Nanobody design against an HNH endonuclease signature motif protein

The target is a bacterial HNH endonuclease signature motif containing protein.

Target sequence: MPRKHNTDANGSEWTEITKLEIWYKAQPISGRPSNLWRRDCCGFAIRYTDFGNRDSMYGWEIDHIYPVAKGGNDNPRNLQPLNWKNNAQKGDSLTWNCPK

Starting nanobody, numbered sequentially like the target: EVQLVESGGGLVQPGGSLRLSCAASGSLPGINAMAWYRQAPGKGRELVAGIFSNGRIPYADSVKGRFTISRDNAKNTLYLQMNSLRPEDTAVYYCAFLQLNRVTGRKTEYWGQGTLVTVSS

Structure prediction before any mutation:
């Protein structure tokens, strides 16, 4: 079975501590609460409470920088927070770059 | 089987202080991260402070400068010193530990039952 989006390398839901650890890698937004609002590496706004919510323009997911499909693991260095639109565009690509 | 037990909650006046403690009931090797969360009535659970695997120690913006997280690795005990308490700090406070099995890479998250902090005049 294909692995469900926004899951760890084993297809399980992310633990709450891991979710927060990765959230704090995102860039804070001046003038906004950093526990609720940040930007992913492409500058797209993400809202903490919209984790896993692809119906929100601020929905975000934990991305494996080196994809699980290609052998990537759950080491925090291999994990980043991405707005879901960027994560969907990246997919399993090793050469993905942020949209312009 | 292993349980996290919080203590130190209670009723305190605004401007007061409390120190929360969280300890495992038994041996819990491989603790990779620890955190305090809180949940106010009718609200979602939020991070208060964490000690993360990469050495980062983030605090919620609302508690910076007033709260200090610390741990005693020899006892696997997590602390939260809360100073200058405000009514908006009223919540049930939970601790959580993240255990890493270094052989399998599996992570297990343990939660306490919570301790109530009420800040009221």
């Amino acid at each position: 079975m294909p692995r469900k989006h926004n899951t760890d390398a084993n297809g399980s839901e992310w633990t709450e501590i891991t979710k927060l650890e990765i959230w704090y890698k995102a860039q804070p937004i001046s003038g906004r609460p950093s526990n609720l609002w940040r930007r992913d590496c492409c500058g797209f706004a993400i809202r903490y409470t919209d984790f896993g919510n692809r119906d929100s323009m601020y929905g975000w997911e934990i991305d494996h920088i080196y994809p699980v499909a290609k052998g990537g693991n759950d080491n925090p260095r291999n994990l980043q927070p991405l707005n879901w639109k960027n994560n969907a565009q990246k997919g399993d690509s090793l050469t993905w770059n942020c949209p312009k | 089987e292993v349980q996290l037990v919080e203590s130190g909650g209670g009723l305190v006046q605004p401007g007061g202080s409390l120190r929360l403690s969280c300890a495992a009931s038994g041996s819990l090797p491989g603790i990779n991260a620890m955190a305090w969360y809180r949940q106010a009535p009718g609200k979602g659970r939020e991070l208060v402070a964490g000690i993360f695997s990469n050495g980062r120690i983030p605090y919620a913006d609302s508690v910076k400068g007033r709260f200090t997280i610390s741990r005693d690795n020899a006892k696997n005990t997590l602390y939260l010193q809360m100073n200058s308490l405000r009514p908006e700090d009223t919540a049930v406070y939970y601790c959580a530990f993240l255990q890493l099995n270094r052989v399998t890479g599996r992570k297990t998250e343990y939660w306490g039952q919570g301790t109530l902090v009420t800040v009221s005049s």

All structures and binding effects described here are computed predictions, not measurements.

The first step is S53W, at a CDR2 serine that hydrogen-bonds to target E21. The binder bearing it is predicted to engage the target less tightly than the incumbent, still the starting design. No reliable pose emerges. Tryptophan probably cannot fit where the small hydroxyl meets the carboxylate.

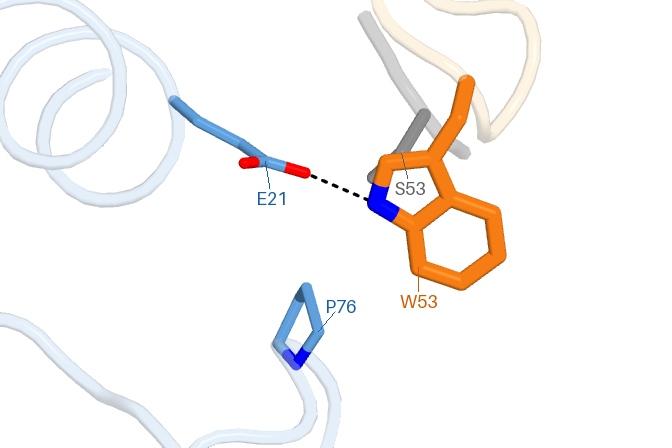
S53W is shown with target E21 and P76, with the old side chain gray, the new one orange and target residues blue. Here and below, any dashes link polar atoms that lie close in one sampled model; the text counts only contacts that most of the models share.

S53N replaces the same serine and its bond to target E21. Applied to this binder, it yields a looser predicted interaction, again with no dependable pose. Asparagine can also donate a hydrogen bond, so size or geometry may matter more here than polarity alone.

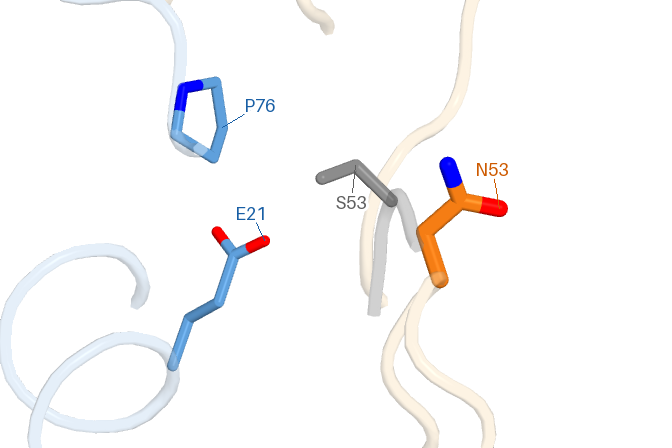
S53N is shown with target E21 and P76.

P29F/P58N replaces a CDR1 proline with no stable target contact and a CDR2 proline that rests against target Y24. Should the pair be adopted, the target is expected to be held more weakly. The placement becomes uncertain. Losing the ring against Y24 could be responsible, as could loosening either loop.

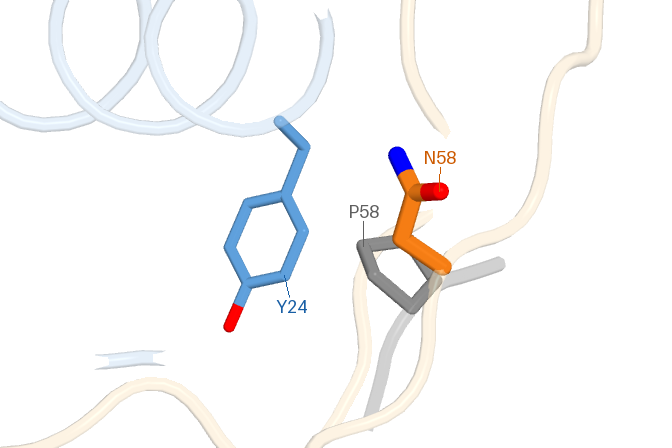
P58N is shown with target Y24.

N32L/R56Q changes a CDR1 asparagine with no lasting contact and a CDR2 arginine that grazes target Y24 and K25. The variant performs better than the incumbent in prediction and replaces it. L32 still has no steady partner, Q56 only brushes Y24, and binder F52 trades target I17 for Y24. Removing a positive charge near K25 may help, but the contacts explain little.

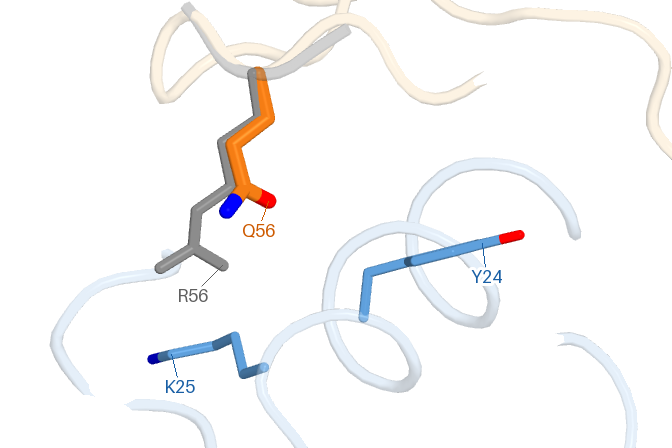
R56Q is shown with target Y24 and K25.

F52H/G105R alters the CDR2 phenylalanine lying against target L20, E21 and Y24, and a CDR3 glycine with no regular contact. The variant is predicted to be strongly affinity-lowering, and it finds no convincing pose. A polar ring may suit this largely nonpolar patch poorly, or the loop may need glycine's flexibility; the two effects are not separated.

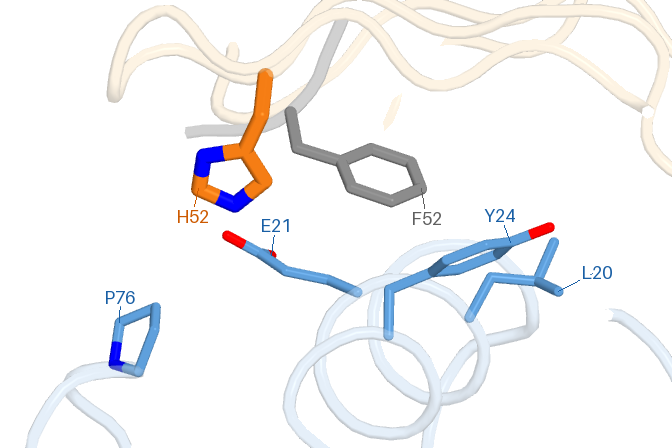
F52H, laid onto the earlier design's pose, is shown with target L20, E21, Y24 and P76.

G30N/K107R changes a CDR1 glycine without a steady partner and a CDR3 lysine that hydrogen-bonds to the backbone of target D74. With this pair, the binder ranks above the incumbent in predicted binding, and both mutations carry forward. N30 makes no stable contact. R107 keeps the backbone bond, lies against target T18 and D74, hydrogen-bonds to T18 and forms a salt bridge with E21. Its broad guanidinium group can serve several acceptors at once, which plausibly explains the gain, though N30 may contribute. The pose also shifts: binder L32 reaches target P76, Y37 meets I17 and Q56 settles on Y24, while binder S53 releases E21, L47 leaves Y24 and L98 leaves T15.

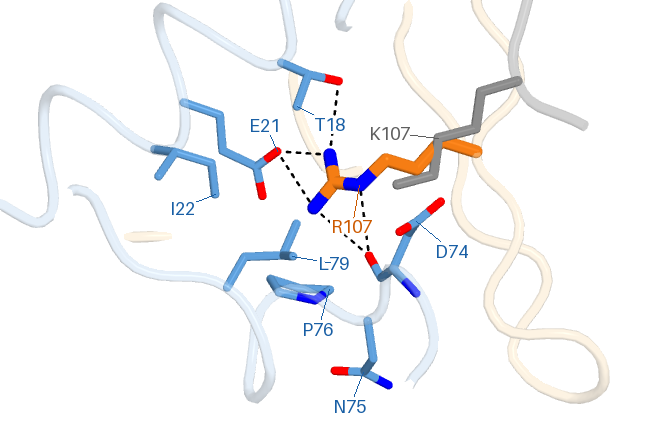
K107R is shown with target T18, E21, I22, D74, N75, P76 and L79.

A33V/E109T replaces a CDR1 alanine that just reaches target I17 and a CDR3 glutamate that bonds to target T15 and touches T15 and I17. The binder bearing both is predicted to engage the target more tightly and becomes the incumbent. V33 packs against target I17 and E21, and T109 keeps only I17. Binder N54 and Q56 gain hydrogen bonds to the backbone of target Y24, and Q56 another to R38, while binder Y37 and W111 lose I17. Two compact branched side chains may enclose that isoleucine well enough to offset the losses.

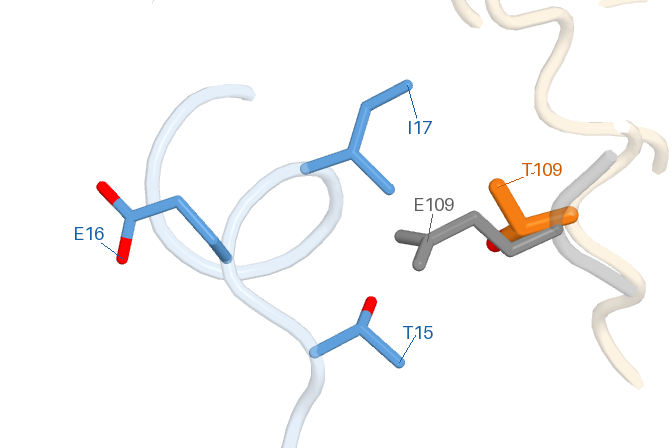
E109T is shown with target T15, E16 and I17.

V33I/P58R enlarges the valine on target I17 and E21 and replaces the proline on target Y24. Applied to the incumbent, it yields a much looser predicted binder, with no trustworthy pose. Isoleucine may overfill the site, but this is also the second unfavorable pair to remove P58.

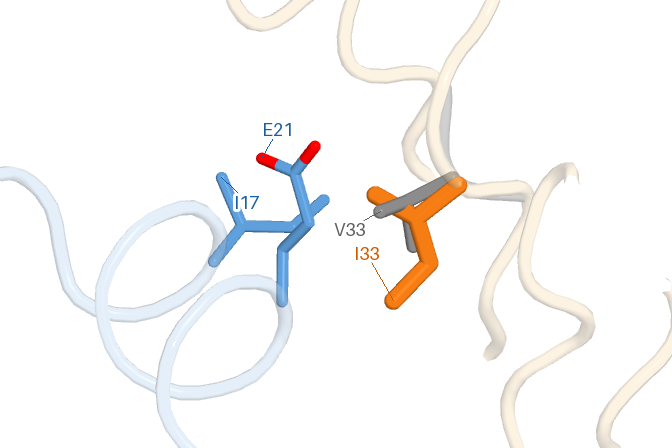
V33I, laid onto the earlier design's pose, is shown with target I17 and E21.

F52T removes the aromatic ring that contacts target L20, E21 and Y24. Should it be adopted, the target is expected to be held more tightly, so it joins the incumbent. T52 only skims Y24. Framework D61 gains a hydrogen bond to target N35, and binder Q56 loses its bond to the Y24 backbone. The ring is evidently dispensable in this pose, and a smaller residue may let the surfaces settle together, although the contacts do not clearly account for the gain.

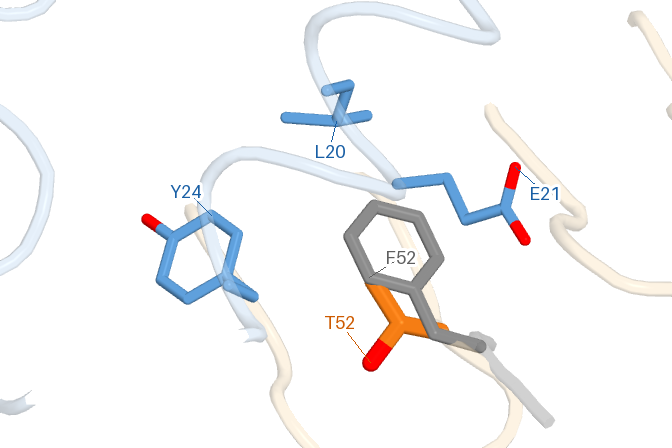
F52T is shown with target L20, E21 and Y24.

P29S/S53D changes two residues that now have no steady contact with the target. The variant performs far worse than the incumbent in prediction. Neither new residue finds a partner, and the damage appears in CDR3: L100 leaves target N75, and R107 loses its bond to T18 and its packing on D74. Aspartate may be repelled by target E21, or CDR1 may need its proline, but the contacts do not settle the cause.

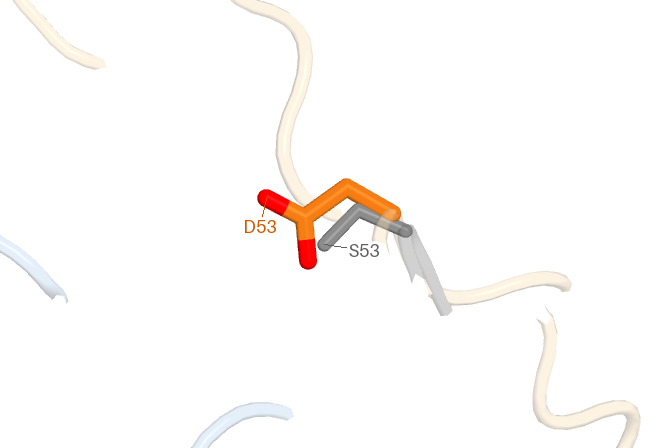
S53D is shown with no target residue close enough to draw.

A96T/R107N changes a CDR3 alanine at the edge of target I17 and the arginine linking target T18, E21 and D74. The variant is predicted to be affinity-lowering. T96 gains packing on I17. N107 keeps the D74 backbone bond and touches D74 and P76, but loses T18 and the salt bridge. Binder S53 bonds to target E21 again and Y37 meets E16, while L32 leaves E21 and D61 releases N35. A short, neutral amide probably cannot replace arginine's reach and charge.

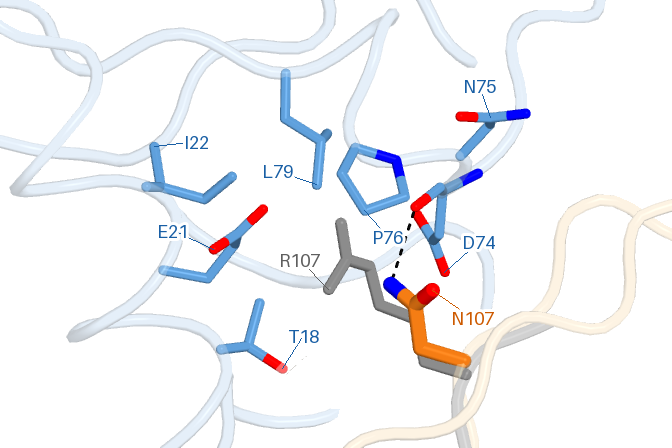
R107N is shown with target T18, E21, I22, D74, N75, P76 and L79.

R106Y/R107F replaces an arginine that grazes target N10 and the neighboring one that links T18, E21 and D74. With these mutations, the binder ranks far below the incumbent in predicted binding. Y106 lies against target D74 and F107 against T18, P76 and L79, but the polar bonds at 107 are gone. Binder S53 and Y37 regain target E21 and E16, while L32, D61 and L100 lose P76, N35 and N75, respectively. Aromatic packing appears a poor exchange for the charged network.

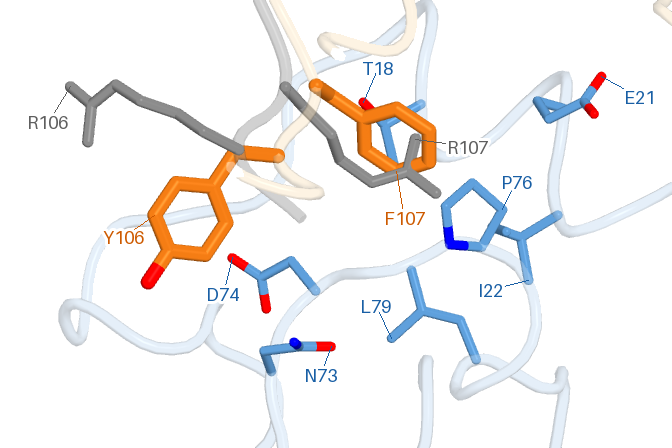
R106Y/R107F is shown with target T18, E21, I22, N73, D74, P76 and L79.

R107Y changes only the arginine that contacts target T18, E21 and D74. The binder bearing it is predicted to engage the target far less tightly. Like phenylalanine, tyrosine sits against target T18, P76 and L79 without the polar bonds. Binder S53 returns to E21, while L32 loses P76 and L100 loses N75. This single mutation isolates the importance of R107, and suggests that a ring both sacrifices the salt bridge and displaces neighboring contacts.

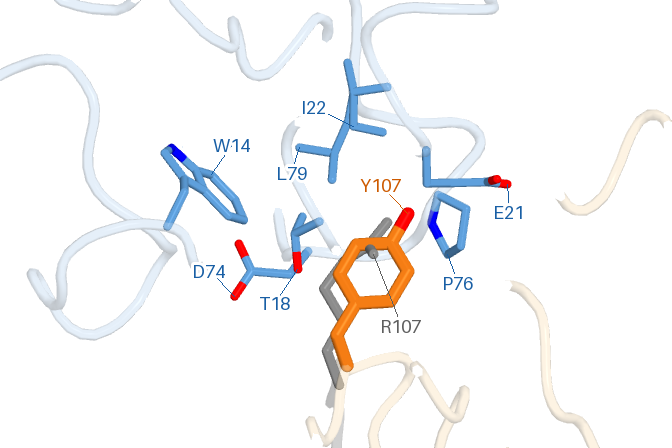
R107Y is shown with target W14, T18, E21, I22, D74, P76 and L79.

R102P replaces a CDR3 arginine in glancing contact with target N75. Applied to the incumbent, it yields a looser predicted binder. Proline touches N75 just as lightly, so the contacts offer no explanation. A constrained backbone or the lost charge may be the cost.

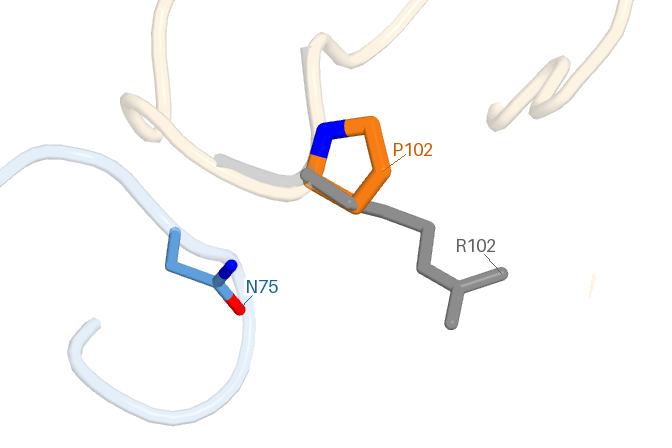
R102P is shown with target N75.

L100D/T104G changes the CDR3 leucine resting on target N75 and P76 and the threonine whose backbone bonds to target N73. Should the pair be adopted, the target is expected to be held much more weakly. No credible pose results. Aspartate puts a charge where leucine provided packing, near target D74, and glycine may loosen the loop; either could be responsible.

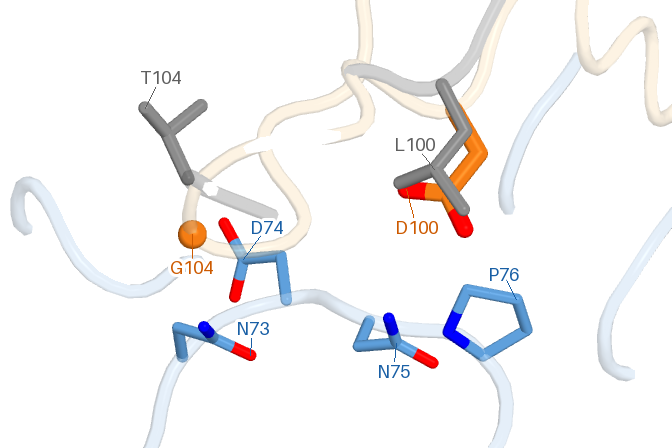
L100D/T104G, laid onto the earlier design's pose, is shown with target N73, D74, N75 and P76.

V33K/R107F replaces the valine on target I17 and E21 and the arginine bridging T18, E21 and D74. The variant performs far worse than the incumbent in prediction and has no reliable placement. Losing R107 could suffice, and a long, charged lysine probably fits poorly against I17.

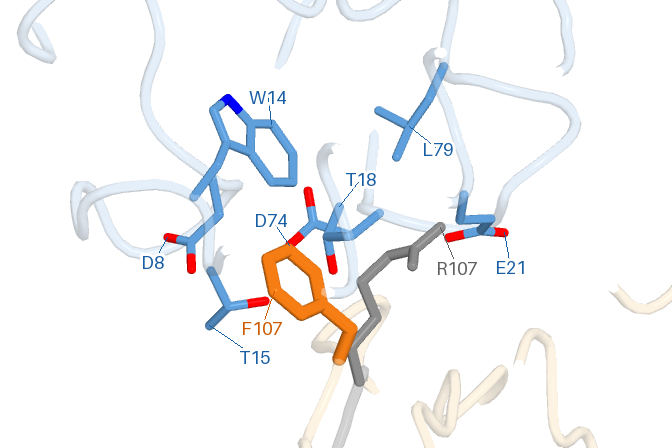
R107F, laid onto the earlier design's pose, is shown with target D8, W14, T15, T18, E21, D74 and L79.

The best design is the incumbent established by F52T, carrying G30N/N32L/A33V/F52T/R56Q/K107R/E109T. Its predicted binding is far better than the starting design's, and its interface is modelled with confidence.

Final sequence: EVQLVESGGGLVQPGGSLRLSCAASGSLPNILVMAWYRQAPGKGRELVAGITSNGQIPYADSVKGRFTISRDNAKNTLYLQMNSLRPEDTAVYYCAFLQLNRVTGRRTTYWGQGTLVTVSS

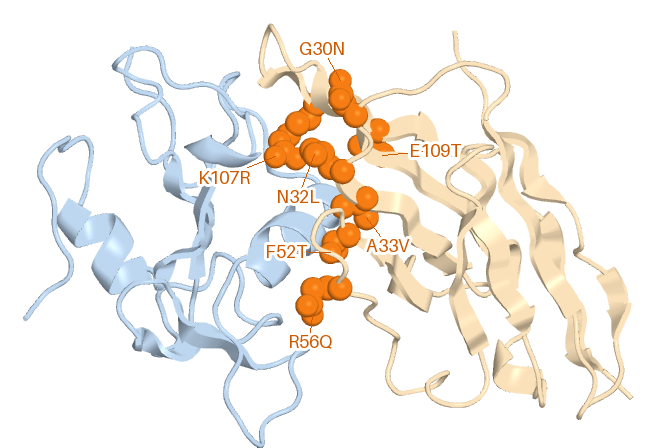
The final complex is shown with the target pale blue, the binder pale orange and side chains that differ from the start as orange spheres.

The predictions favor a binder that spans the target's helix from I17 to Y24 and the neighboring stretch from N73 to P76. The clearest preference is arginine at binder 107, joining target T18, E21 and the D74 backbone. Around it, the favored design uses modest, mostly nonpolar side chains: V33, L98 and T109 on target I17, L47 on L20, L32 on E21 and P76, and L100 on N75 and P76. Binder P58 and Q56 cover target Y24, and threonine is preferred to phenylalanine at 52. Hydrogen bonds secure the edges, from binder N54 to the Y24 backbone, D61 to N35 and the T104 backbone to N73.

The predictions argue against aromatic or short neutral residues at binder 107, proline at 102, and tryptophan or asparagine at 53, at least in the starting pose. Less certainly, because these mutations come only in pairs, they discourage losing P29 or P58, enlarging V33, and placing aspartate at 53 or 100.